Redesigning a minibinder against a KilA-N domain-containing protein

The target was a KilA-N domain-containing protein from unclassified Aquitalea.

Target sequence: MNNVLTFPCKTDHAPRKGWLHGDELAEHVGGHDKKTAKWLTLPETQEYLTAMAGHLNMRGPADLYISTSDGIWLHPSLYVCLARWANPTFGVWCDGQIVDAGGYYA

Starting binder sequence: MSEEEKEKKEIQELMMRLLEEKAEKMGLSRKELLEGMPSDDFRSIRRRAREKGLSPEEIKRVVELHLKFAMIFAAVAMEHPEVFFAFFKSLR

All structures and binding outcomes described here came from prediction, and none from measurement.

1. L91A shortened the binder's Leu91, which lay in helix 5 against the target's Thr89, Phe90 and Trp93. Predicted binding was essentially unchanged, and the starting design remained the current lead. Ala91 gave up that packing but made a backbone hydrogen bond to Thr89, which may have offset the loss.

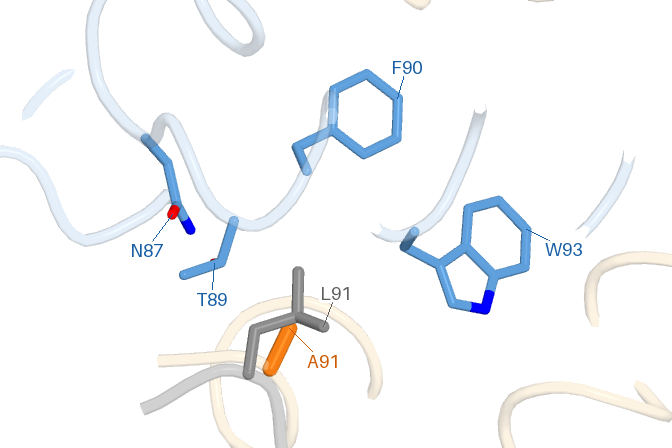
L91A beside target Asn87, Thr89, Phe90 and Trp93, with the old side chain gray, the new one orange and target residues blue. Only one of the repeated predictions is pictured each time, with dashes for its possible hydrogen bonds; a bond that most other predictions lack is treated as absent in the text.

2. M71V replaced a helix 4 methionine that touched target Leu56 and Ser77. The substitution was predicted to boost binding and was carried forward. Val71 rested on target Met52 instead, suggesting that a compact hydrophobic group fitted here better than a long, flexible one.

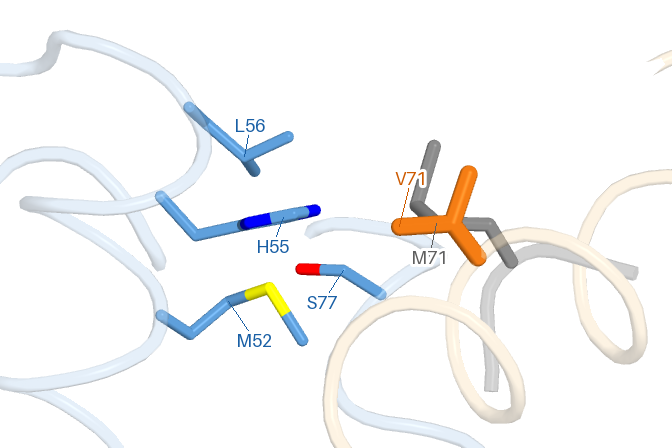
M71V with target Met52, His55, Leu56 and Ser77.

3. R43N and F87Y came together. Binder Arg43 had touched target Glu44 and formed a salt bridge with Glu47, while binder Phe87 lay against target Phe90 and Trp93. Modelled binding held steady, and neither substitution was kept. Asn43 only grazed Glu47, but Tyr87 retained both aromatic partners, so the salt bridge appeared dispensable.

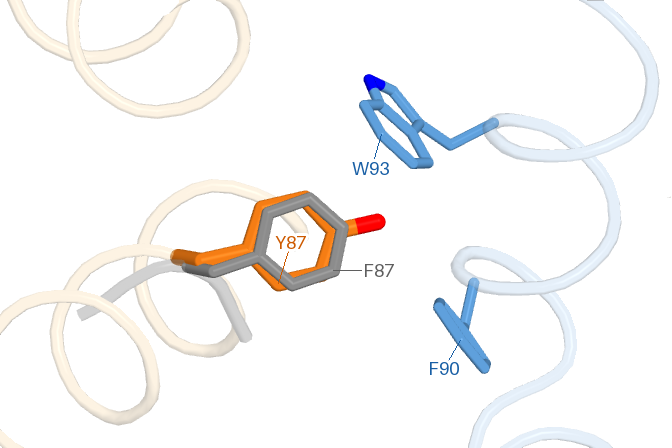
F87Y beside target Phe90 and Trp93.

4. F87W enlarged the same binder ring next to target Phe90 and Trp93. This was predicted to diminish binding sharply. Trp87 still touched both, while binder Leu91 traded its packing on target Thr89 for a backbone hydrogen bond. The bulky indole may have crowded its neighbours, though the contacts did not explain so large a drop.

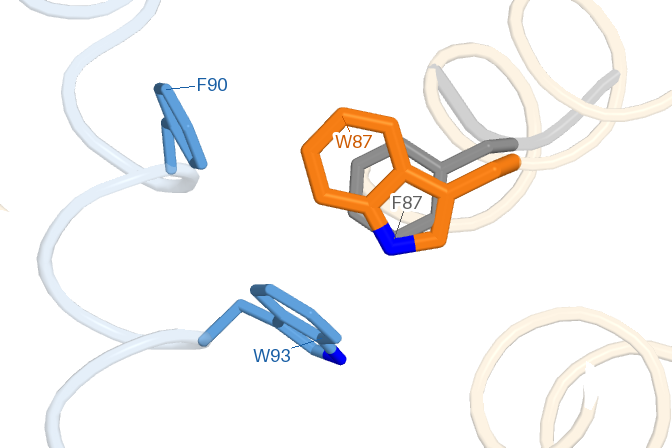
F87W beside target Phe90 and Trp93.

5. V62M and F84E altered binder Val62, which had no stable target partner, and Phe84, which touched target Leu25. The pair was predicted to diminish binding greatly. Neither new residue held a steady contact, and the binder shifted, losing packing at target Trp93, Cys94 and Gln97. Placing a charge against a hydrophobic surface was the likelier cause, although neither substitution was tested alone.

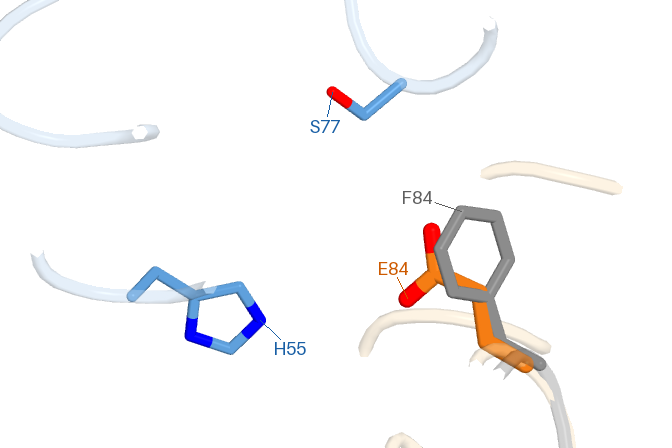
F84E with target His55 and Ser77, the old binder overlaid on the new pose.

6. A70G removed a helix 4 methyl group that rested on target Val80. Predicted binding scarcely moved, so the current lead stood. Gly70 only brushed target Tyr48, Met52, Ser77 and Val80, while binder Leu67 gained packing on Tyr48. The methyl group probably contributed little.

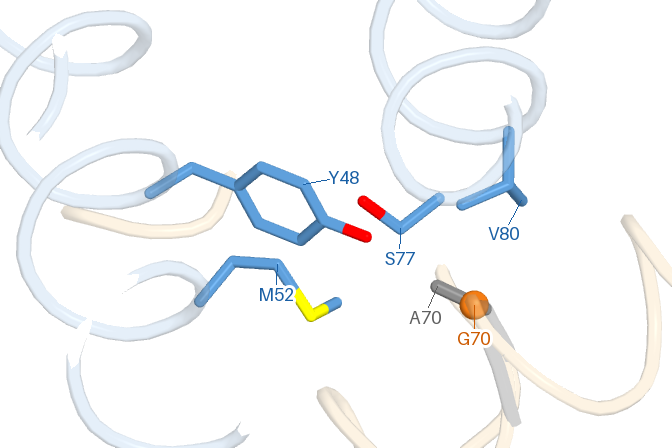
A70G among target Tyr48, Met52, Ser77 and Val80.

7. L34E and L91F replaced two binder leucines, the first touching target Gln97 and the second Thr89, Phe90 and Trp93. Together they were predicted to boost binding, and both joined M71V in the current lead. Glu34 touched target Ala101, while Phe91 kept the leucine's partners and added a backbone hydrogen bond to target Asn87. Elsewhere, binder Gln12 gained a hydrogen bond to target Trp93, and binder Arg48 a salt bridge to target Asp95, though Arg43 lost its own. The new ring plausibly suited its aromatic neighbours, but this trial could not divide the credit.

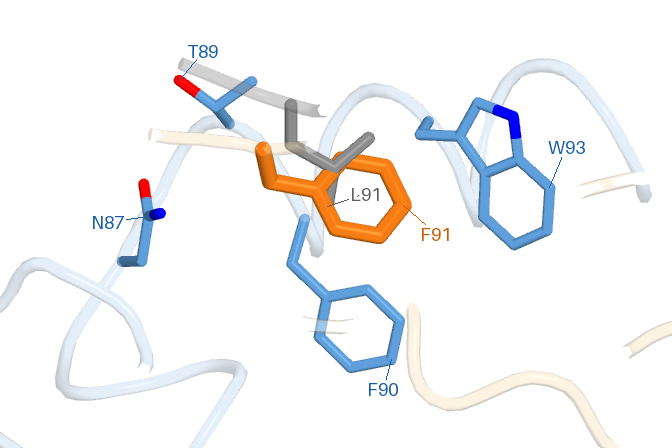
L91F beside target Asn87, Thr89, Phe90 and Trp93.

8. A70G was applied to the new lead, where binder Ala70 only skimmed target Tyr48, Met52, Pro76, Ser77 and Val80. Computed binding stayed level, and alanine was retained. Glycine made the same faint contacts, again suggesting a minor role for this side chain.

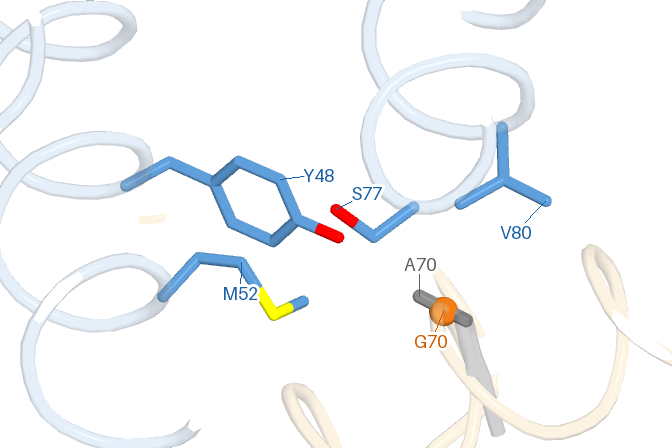
A70G with target Tyr48, Met52, Ser77 and Val80.

9. V62L and F88M changed binder Val62, which grazed target Tyr104, and Phe88, which sat against target Val29, Ala83 and Phe90. The pair had little predicted effect and was not adopted. Leu62 had no stable partner, and Met88 kept Val29 and Ala83 but lost Phe90. A flexible hydrophobic chain apparently covered for much of the ring.

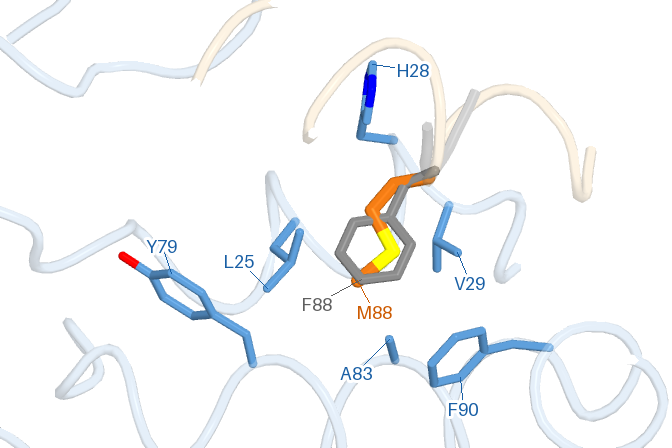
F88M among target Leu25, His28, Val29, Tyr79, Ala83 and Phe90.

10. H66I was combined with F88M. Binder His66 had no steady target contact, whereas Phe88 touched target Val29, Ala83 and Phe90. The combination was predicted to diminish binding severely. Met88 kept those partners and Ile66 found none, but binder Pro38 lost target Val80 and Phe90. Since F88M had been tolerated in trial 9, suspicion fell on H66I, whose branched side chain may have disturbed the binder's own packing.

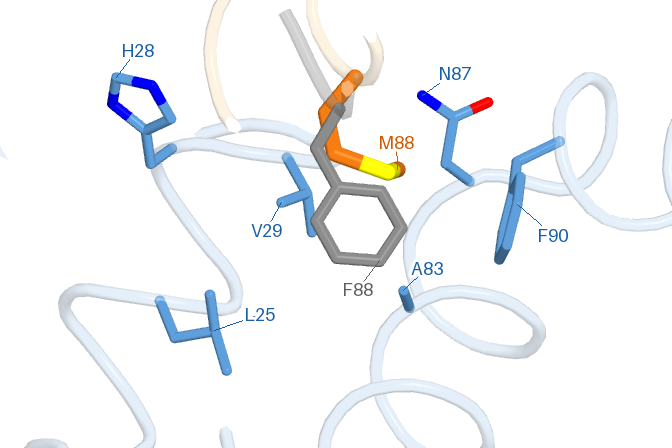
F88M near target Val29, Ala83, Asn87 and Phe90.

11. E34L restored leucine where binder Glu34 touched target Ala101, and F42L removed a helix 3 ring lying on target Glu47, Tyr48 and Ala51. Binding was predicted to stay much the same, leaving the current lead in place. Leu34 returned to target Gln97, and Leu42 held only Tyr48. Tolerance of this reversal hinted that Phe91 had mattered more than Glu34 in trial 7.

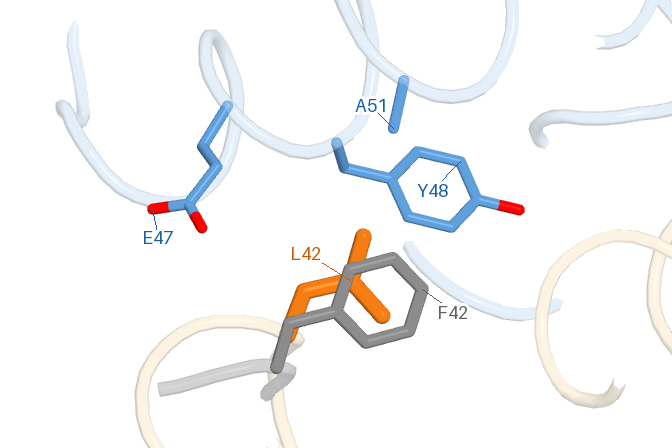
F42L beside target Glu47, Tyr48 and Ala51.

12. A74G trimmed a helix 4 alanine that rested on target Pro76. The substitution was predicted to diminish binding. Gly74 made only glancing contact with target Pro76 and Tyr79. Unlike the methyl group at binder position 70, this one probably filled a useful space, and glycine may also have loosened the helix locally.

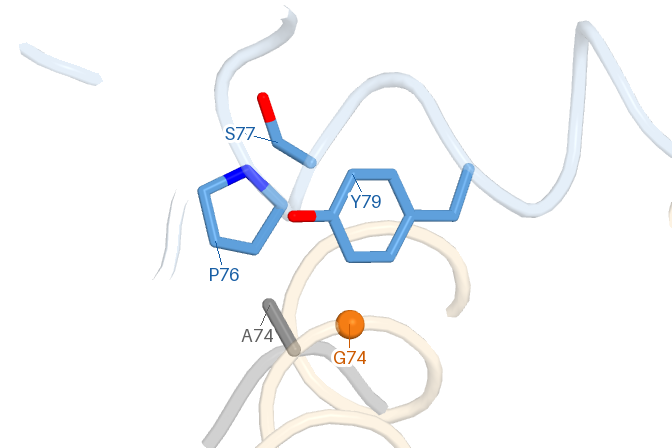
A74G beside target Pro76, Ser77 and Tyr79.

13. K68M and F88M replaced binder Lys68, which brushed target His55, and Phe88, the ring against target Val29, Ala83 and Phe90. No appreciable change in binding was predicted, and the current lead was kept. Met68 remained marginal, while Met88 held Val29 and Phe90, again suggesting that methionine could serve this hydrophobic patch.

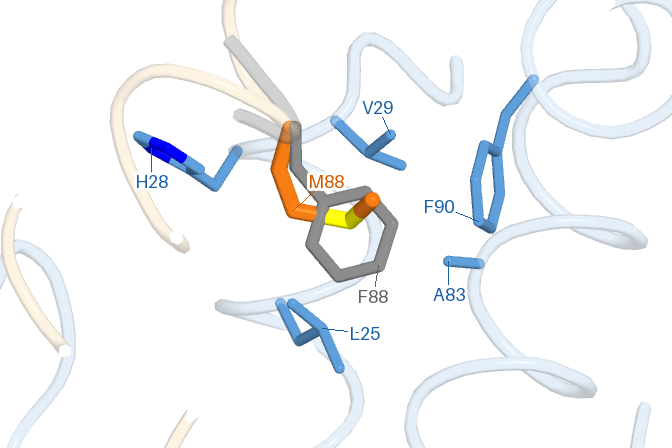
F88M with target Leu25, His28, Val29, Ala83 and Phe90.

14. S39A was paired with F42L. The binder's loop residue Ser39 had touched target Cys94 and Asp95 and hydrogen-bonded to Tyr105, while binder Phe42 lay on target Glu47, Tyr48 and Ala51. Predicted binding was comparable, and neither substitution was carried forward. Ala39 kept the packing without the hydrogen bond, and Leu42 kept Tyr48, so neither the hydroxyl nor the ring seemed essential.

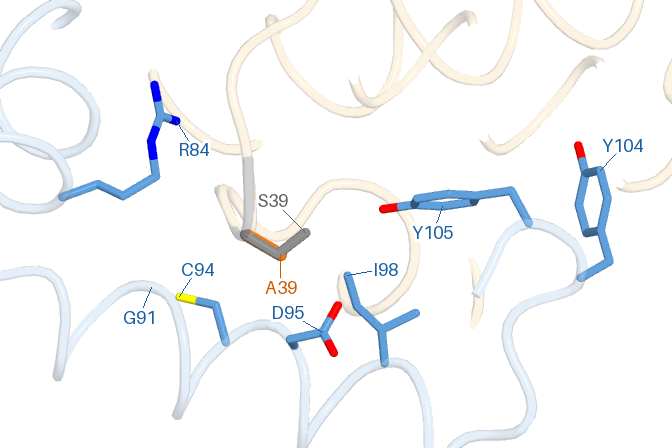
S39A near target Cys94, Asp95 and Tyr105.

15. P38Y and R43M were made together. Binder Pro38 nestled against target Val80, Phe90 and Cys94 with a backbone hydrogen bond to Arg84, while binder Arg43 only grazed target Pro43 and Glu47. The pair was predicted to diminish binding. Tyr38 lay instead on target Asp95, Ile98 and Tyr105, and Met43 touched target Glu44. Tyrosine was probably too large for the proline's niche, though its effect was not isolated.

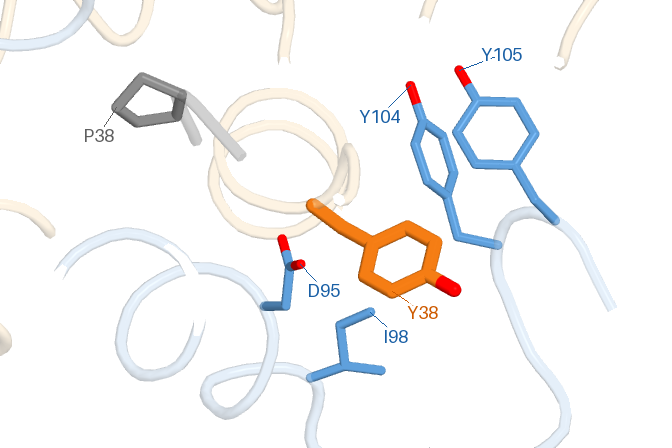
P38Y with target Asp95, Ile98, Tyr104 and Tyr105, the old binder overlaid on the new pose.

16. F42W enlarged the binder ring on target Glu47, Tyr48 and Ala51, while F91L removed the one on target Thr89, Phe90 and Trp93. These substitutions were predicted to diminish binding. Trp42 kept the same partners, but Leu91 lost Thr89 and the backbone hydrogen bond to target Asn87. This fitted a preference for phenylalanine at position 91, although tryptophan's bulk could also have contributed.

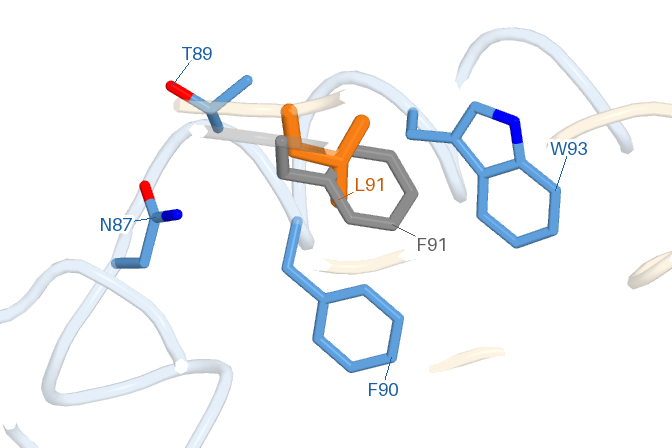
F91L beside target Asn87, Thr89, Phe90 and Trp93.

17. P81K exchanged a helix 5 proline that touched target Phe7. Modelled binding was about equal, and proline stayed. Lys81 had no steady partner, but neighbouring binder Glu82 reached target Leu5, perhaps making up for a modest loss.

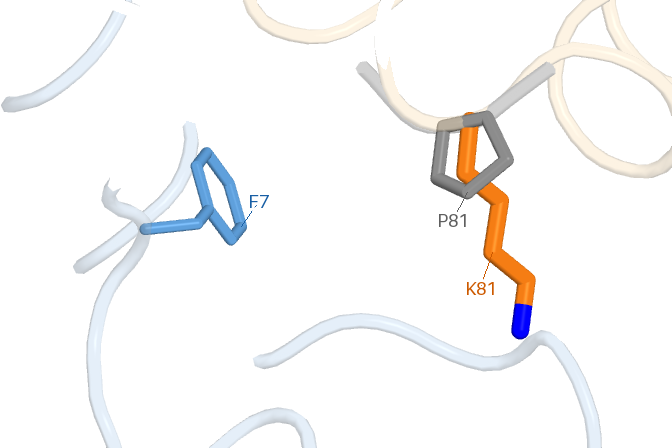
P81K beside target Phe7.

18. F91T put a small polar residue in place of binder Phe91, which touched target Thr89, Phe90 and Trp93 and made a backbone hydrogen bond to Asn87. It was predicted to diminish binding drastically. Thr91 still touched Thr89 and hydrogen-bonded to Asn87, but lost both aromatic partners. The binder shifted, and its Pro38 lost packing on target Val80, Phe90 and Cys94. Because alanine had been tolerated in place of leucine, threonine's polarity or branching probably added to the cost of losing the ring.

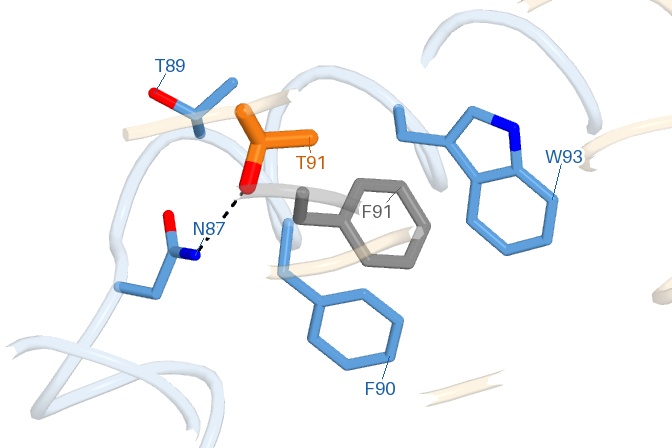
F91T beside target Asn87, Thr89, Phe90 and Trp93.

The best design overall was the lead from trial 7. Its substitutions, L34E, M71V and L91F, were together predicted to boost binding greatly over the start, and its interface was modelled with confidence.

Final binder sequence: MSEEEKEKKEIQELMMRLLEEKAEKMGLSRKELEEGMPSDDFRSIRRRAREKGLSPEEIKRVVELHLKFAVIFAAVAMEHPEVFFAFFKSFR

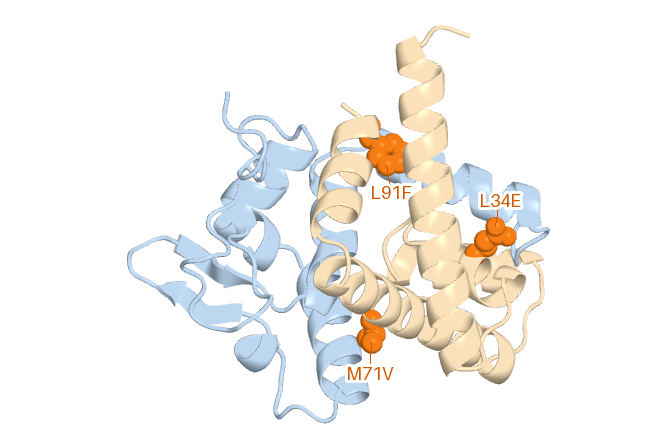
The final complex, with the target pale blue, the binder pale orange and the side chains changed by L34E, M71V and L91F as orange spheres.

The predictions favored a binder that covered the target's Phe90 and Trp93 with hydrophobic side chains from helix 5. Phenylalanine appeared best at binder position 91, and phenylalanine or tyrosine served at 87. Position 88 took phenylalanine or, in most pairings, methionine. Helix 4 did best with compact nonpolar residues, Val71 against target Met52 and Ala74 against target Pro76. Paired substitutions also supported, less directly, keeping binder Pro38 in its niche, Phe84 on target Leu25, and His66 despite its lack of steady target contact.

Binder positions 34, 39, 68, 70 and 81 were more forgiving, as were leucine at 42 and asparagine at 43, so fitted hydrophobic packing seemed to matter more than individual polar bonds. The predictions argued most directly against threonine at 91, tryptophan at 87 and glycine at 74, and more tentatively against a negative charge at 84, a bulky ring at 38 and isoleucine at 66.